Biochemist: A leucine lies in the middle of this site on the malonate decarboxylase acyl carrier protein from Psychrobacter, and a 91-residue minibinder is modelled across it.

The target sequence is: MNLINYTFKSEPFDVTTKDVICGVVGSGNLEILVSALDDNEQSKFMINTSVAGFDHIWEAVIQEFVNRYAVGGLQFEINDMGATPAVVSLRLSQAINILEGEAHE

The starting binder is: SKNFSVEEQLYMQGTLIEALGESLAENMKEYKKNAGDKKKQKRIVNKALASITEVERELAKQLPQVPDKKVDKLLARDRKFFEKLLEKLNQ

Structure prediction before any mutation:
């Protein structure tokens, strides 16, 4: 298992339920836990991955996610047992869509 | 992107399409489970459509060296299916 940590500047996550944090999004190969972070202008990513050889990709894929979504004040614990960075990007987008959708409706 | 080798892009494309298929199957399971609750069914369909859009975005931006017309047709078919469900719910 490889442990990777990133911190990115990001605009605050801005929904009415931002103090209600979703838990797990995933399949059998991947688990993403989303929780609150005190600093609303940063986002943190803690990645446990079993897949070697993608180290040069992880930061780029996560940075691209952060460029698309305002996720300041959130931290993401990512347990990847073989999913790949592209699948992680998809699951991160799904997690945010869940959080935004649960604000209302 | 230009940061990924062609071999990495092919592998990542395969895992991405498989993961989308799993997500859409779960959405259909939840859609059927929530018959009679149109608000929840609309939310589920919109999540499915958003997932398809994110995969299209990943393929274009992160995996540009592995275009595949069969994948494009699959995504268009899945999008049309969920759009029809949304139309039905908006009656």
């Amino acid at each position: 298992m490889n442990l990777i940590n990133y911190t990115f500047k990001s605009e605050p996550f801005d929904v009415t339920t931002k103090d209600v944090i979703c838990g797990v999004v995933g399949s059998g190969n991947l688990e993403i836990l989303v929780s609150a972070l005190d600093d609303n202008e940063q986002s943190k990513f803690m990645i446990n991955t079993s897949v070697a050889g993608f180290d040069h990709i992880w930061e780029a894929v996560i940075q691209e996610f952060v460029n698309r979504y305002a996720v300041g004040g959130l931290q993401f614990e990512i347990n990847d047992m073989g999913a790949t960075p592209a699948v992680v990007s998809l699951r991160l987008s799904q997690a945010i869509n869940i959080l935004e959708g649960e604000a209302h409706e | 992107s230009k940061n990924f080798s062609v071999e990495e892009q092919l592998y990542m494309q395969g895992t991405l399409i498989e993961a989308l298929g799993e997500s859409l199957a779960e959405n259909m399971k939840e859609y059927k489970k929530n018959a009679g609750d149109k608000k929840k069914q609309k939310r589920i369909v919109n999540k499915a459509l958003a997932s398809i859009t994110e995969v299209e975005r990943e393929l274009a931006k992160q995996l540009p060296q592995v275009p595949d017309k069969k994948v494009d047709k699959l995504l268009a078919r899945d999008r049309k299916f969920f759009e029809k469900l949304l139309e039905k719910l908006n009656q």

How do they meet?

Structural biologist: Every structure and outcome here is computed, with no binder made or measured. Two binder helices cover the target's T84 and the following helix, which carries that leucine, L90, with the target's charged E64, R68 and R91 nearby. Each round is compared with the best design so far, the reference.

Biochemist: Would the M12L swap hurt the binder's grip on the target?

Structural biologist: Yes, predicted binding weakens greatly. M12, on the binder's first helix, rests against the target's T84, P85 and A86, and the leucine variant has no reliable placement. Perhaps a branched side chain cannot follow this surface as flexible methionine does.

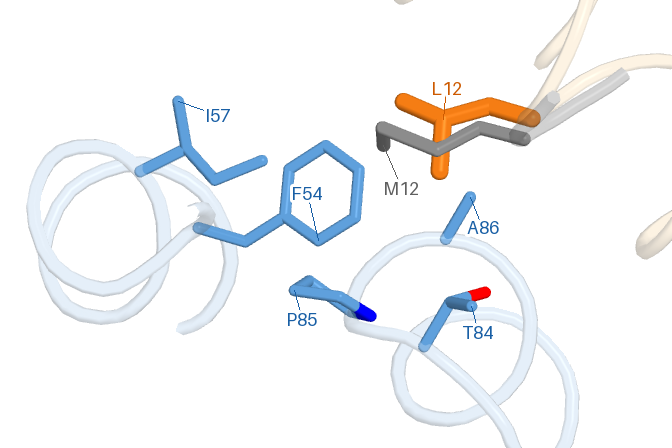
M12L near target T84, P85 and A86, with the old side chain gray, the new one orange and target residues blue. The close-ups each come from a single predicted structure, whose polar contacts are dashed; the description keeps to bonds found in a majority of the models.

Biochemist: What would you expect E8F to do to binding strength?

Structural biologist: Probably nothing, by the prediction, so E8 stays. This first-helix glutamate lies against the target's F54, whereas phenylalanine finds no lasting partner, and binder M12 loses touch with target A86. A nearby aromatic ring does not guarantee stacking.

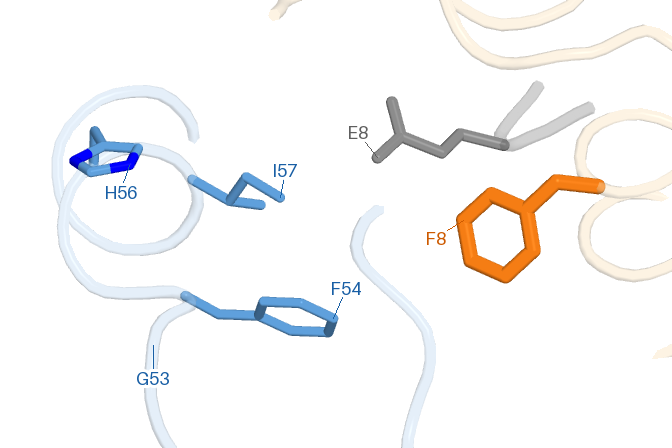
E8F beside target F54, H56 and I57.

Biochemist: Characterise the binding outcome of A19V+S51Q.

Structural biologist: Severely impaired binding is predicted. In the reference, first-helix A19 touches target V87, and second-helix S51 hydrogen-bonds to target Q94. The variant cannot be placed with confidence. Both side chains grow, so crowding is plausible, but neither swap can be blamed alone.

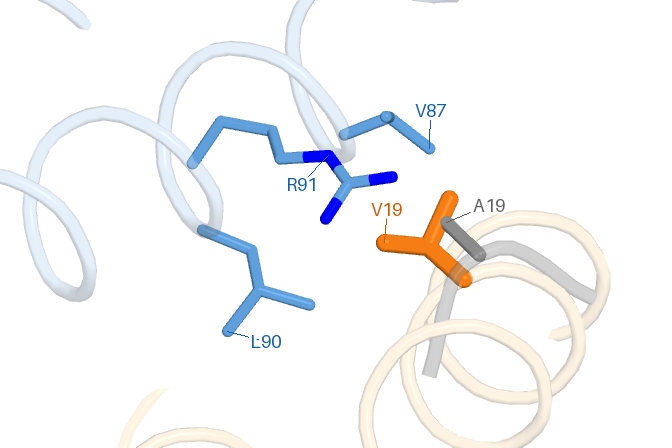
A19V beside target V87, L90 and R91.

Biochemist: Does K2F compromise recognition of the target?

Structural biologist: No, predicted recognition improves, and this becomes the reference. Lysine in the binder's opening loop has no stable contact, while phenylalanine settles against the target's I57, A60 and V61. Covering that nonpolar patch apparently outweighs two lost contacts, binder F4 with target I57 and binder M12 with target A86.

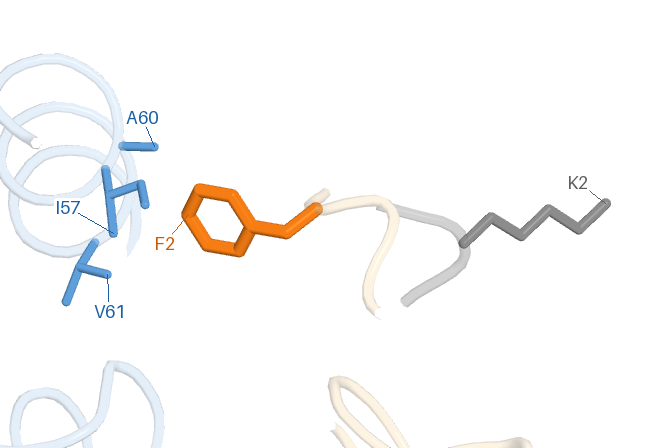
K2F near target I57, A60 and V61, with the old binder overlaid on the new pose.

Biochemist: Would E54W loosen the binder's hold?

Structural biologist: Yes, modelled binding is far weaker. E54, on the binder's second helix, forms a salt bridge with the target's R68, hydrogen-bonds to its Y69 and touches its S93. With tryptophan, no convincing arrangement emerges. Losing the charge pair and adding bulk may both contribute.

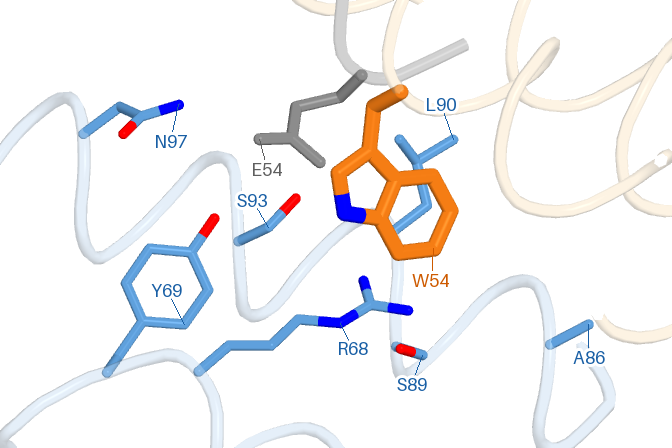
E54W among target R68, Y69, L90 and S93.

Biochemist: What effect, if any, do you expect from L16F?

Structural biologist: Much weaker binding is expected. The binder's L16 sits on its first helix against target A86 and L90, and the variant has no dependable pose. This central spot probably has too little room for a rigid ring.

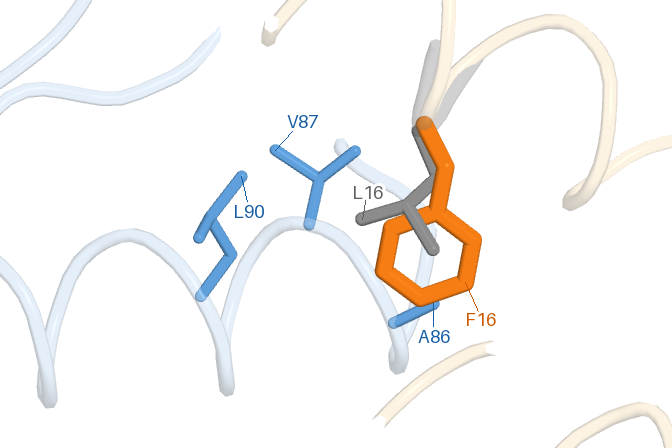
L16F near target A86, V87 and L90, with the variant overlaid on the earlier design's pose.

Biochemist: How would you characterise binding with E22H?

Structural biologist: Heavily impaired, in the prediction. E22, on the binder's first helix, forms a salt bridge with target R91. Histidine cannot supply that negative charge, but the variant's placement is too uncertain to show whether this is the cause.

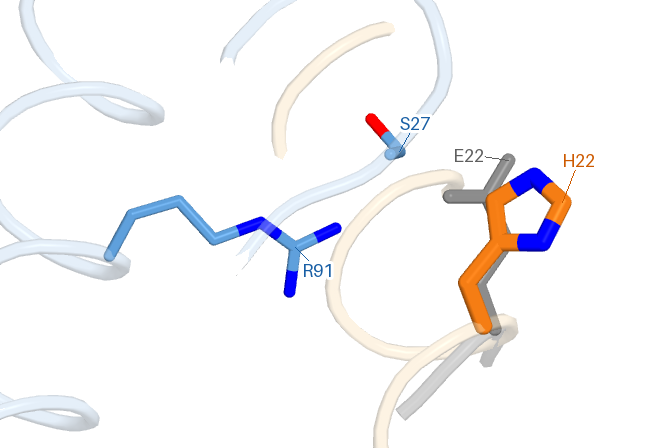
E22H near target S27 and R91, with the variant overlaid on the earlier design's pose.

Biochemist: Does S23Y compromise recognition?

Structural biologist: Yes, predicted recognition suffers. The first-helix serine hydrogen-bonds to the target's R91 and Q94, while tyrosine only leans on Q94. Binder A19 gains a backbone hydrogen bond to target R91, which seemingly fails to make up for the two lost.

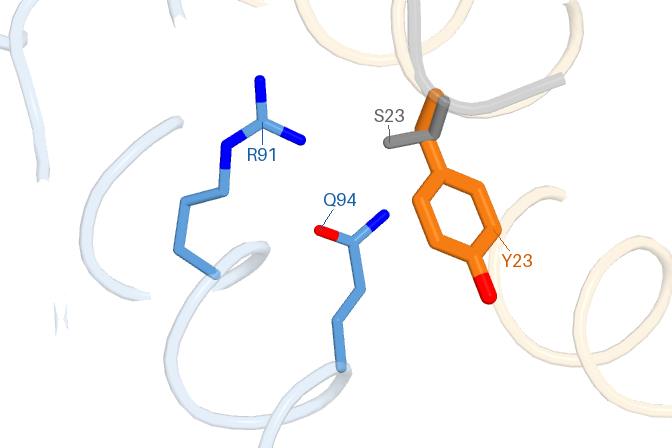
S23Y beside target R91 and Q94.

Biochemist: Would R57Q+K61G hurt the grip?

Structural biologist: Yes, it is predicted to weaken binding. On the binder's second helix, R57 and K61 each form a salt bridge with target E64. Both bridges vanish: glutamine only grazes target R68, and glycine makes no lasting contact. Binder E58 now pairs with target R68 and binder F4 regains target I57, apparently without compensating. Glycine may also destabilise the helix, though the swaps' effects cannot be separated.

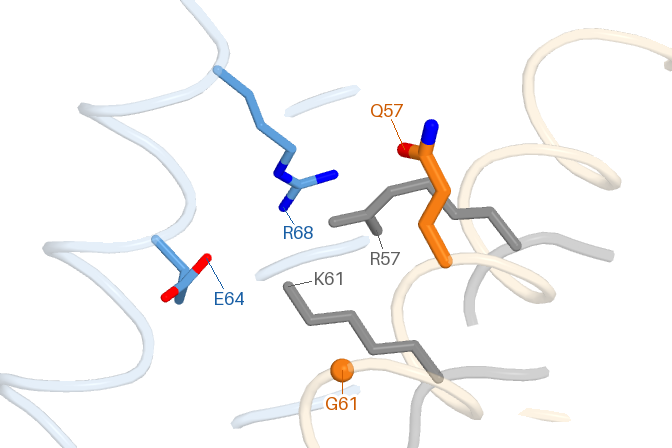
R57Q+K61G opposite target E64 and R68.

Biochemist: What should E58I do to the strength of binding?

Structural biologist: Strengthen it greatly, by the prediction, so it joins K2F in the reference. The second-helix glutamate hydrogen-bonds to target S89 but sits near another negative charge, target E64. Isoleucine instead nestles against the target's A86, S89 and L90, and binder Q62 picks up a hydrogen bond to that serine. Binder F2 also trades target I57 for E64. Relieved repulsion and added nonpolar packing are the likely reasons.

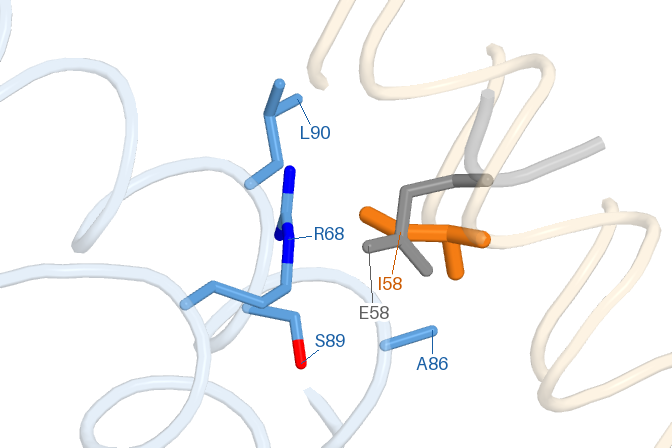
E58I among target R68, A86, S89 and L90.

Biochemist: Characterise the outcome of A19F+V55M.

Structural biologist: Computed binding is impaired. Phenylalanine reaches the target's L90 and R91 as well as V87, but binder E22 and S23 lose their polar links to that arginine. On the second helix, methionine merely brushes target L90, where valine sits snugly, and binder I58 loses target A86. New first-helix contacts with target F54 and I57 suggest a shifted fit, which either swap could cause.

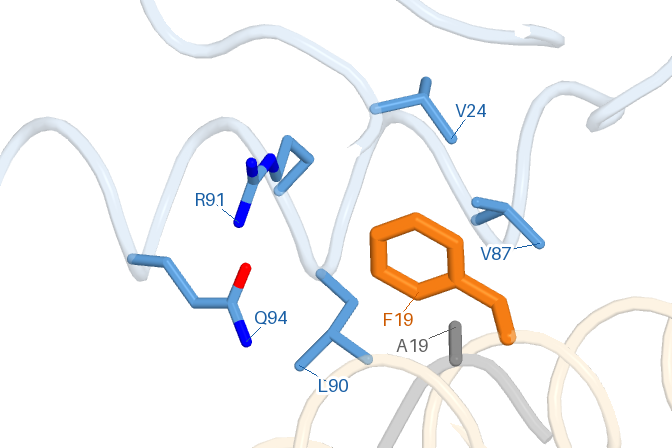
A19F beside target V87, L90 and R91.

Biochemist: Does E22Q compromise recognition of the target?

Structural biologist: No, predicted recognition is essentially unaffected, and the reference stays. The salt bridge disappears, and glutamine only skims the target's S27 and R91. That bridge therefore seems dispensable in this reference.

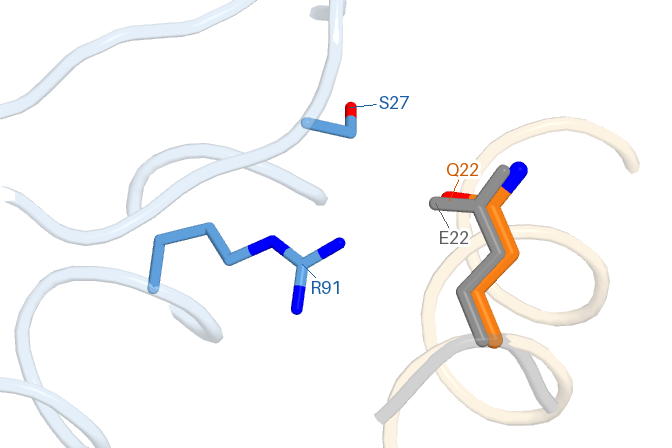
E22Q beside target S27 and R91.

Biochemist: Would the E54K variant hurt the binder's grip?

Structural biologist: Yes, weaker binding is expected. Lysine keeps contact with the target's L90 and S93 and adds S89, but it puts a positive charge beside target R68 in place of a salt bridge. Together with the tryptophan round, this suggests that the negative charge matters here.

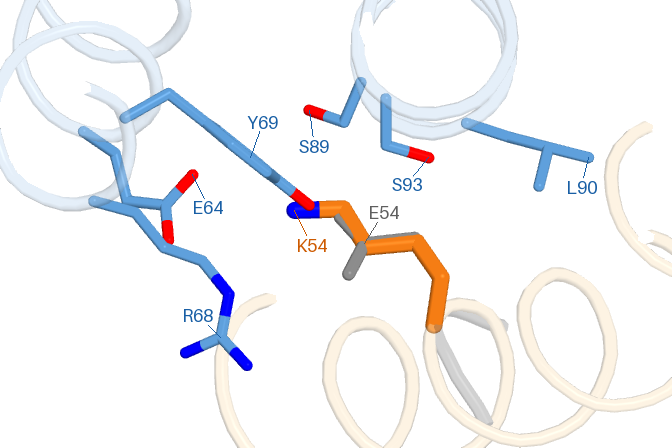
E54K among target R68, S89, L90 and S93.

Biochemist: What would you expect from I58F?

Structural biologist: Little change in modelled binding, so isoleucine stays. Phenylalanine keeps the target's A86 and S89 and exchanges its L90 for its V61. Binder Q62 loses its hydrogen bond to target S89, while binder Y11 and M12 gain nonpolar contacts. Either hydrophobic side chain seems to serve.

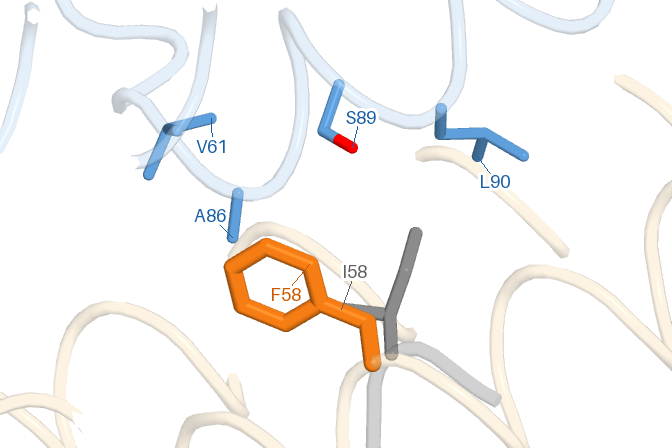
I58F among target V61, A86, S89 and L90.

Biochemist: Characterise binding with E22S.

Structural biologist: About unchanged in the prediction, and E22 is retained. Serine has no persistent target contact, so again the bridge to target R91 looks optional. Charge loss alone is thus a poor explanation for the histidine result, although that round uses a reference without I58.

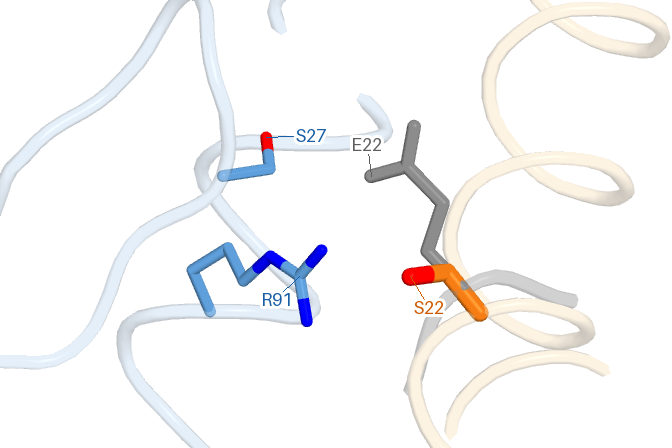
E22S beside target S27 and R91.

Biochemist: Does K47Q+K61V compromise recognition?

Structural biologist: No, predicted recognition improves, and both second-helix swaps enter the reference. Glutamine lies against target I98, which lysine hardly reaches, and binder R43 gains contact with target G101. At binder position 61, lysine and valine alike only graze target E64. The visible gains lie around position 47, but neither swap can take the credit alone.

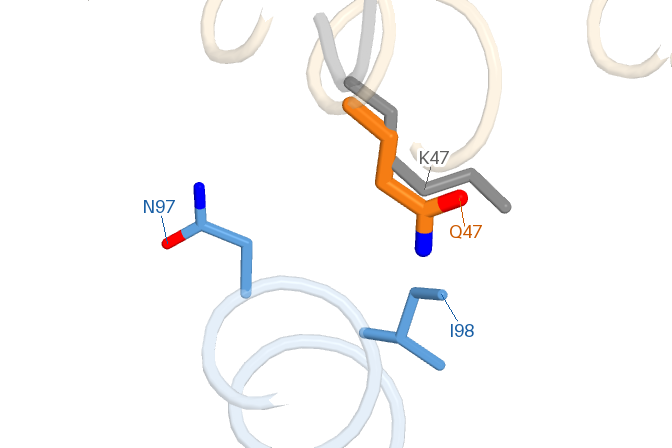
K47Q beside target N97 and I98.

Biochemist: Which design ranks highest overall?

Structural biologist: The one carrying K2F+K47Q+E58I+K61V, which has a confidently modelled interface and far better predicted binding than the start.

Its sequence is: SFNFSVEEQLYMQGTLIEALGESLAENMKEYKKNAGDKKKQKRIVNQALASITEVERILAVQLPQVPDKKVDKLLARDRKFFEKLLEKLNQ

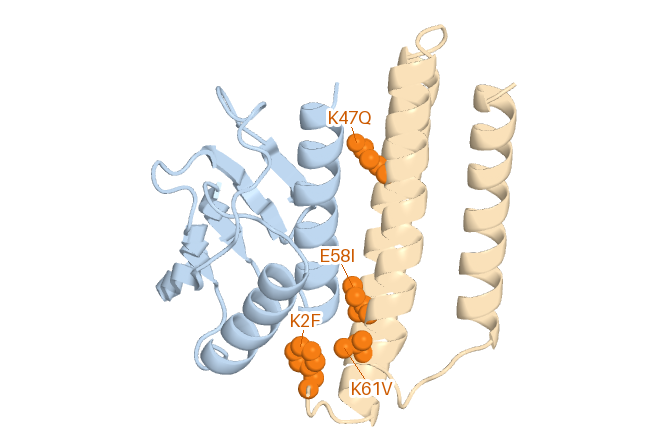
The whole final complex, with the target pale blue, the binder pale orange and the side chains of K2F+K47Q+E58I+K61V as orange spheres.

Biochemist: What does this target want from a binder?

Structural biologist: The predictions favor a nonpolar core, with binder M12, L16, A19, V55 and I58 covering the target from T84 to L90. Binder position 58 suits isoleucine or phenylalanine, and phenylalanine at position 2 extends the coverage to target A60 and V61.

Around that core, they favor matched polar partners: an acid at binder position 54 facing target R68, and a small hydrogen-bonding residue at 23 for target R91 and Q94. The best design also links binder T15, S51, R57 and Q62 to target T84, Q94, E64 and S89 respectively, and rests Q47 on target I98, though none of these is assessed alone. Binder position 22 tolerates glutamine or serine.

On the binder, the predictions argue against leucine at 12, aromatic bulk at 16 or 23, histidine at 22, and lysine or tryptophan at 54. Enlarging A19 or removing both bridges to target E64 also looks risky, although that evidence comes only from paired swaps.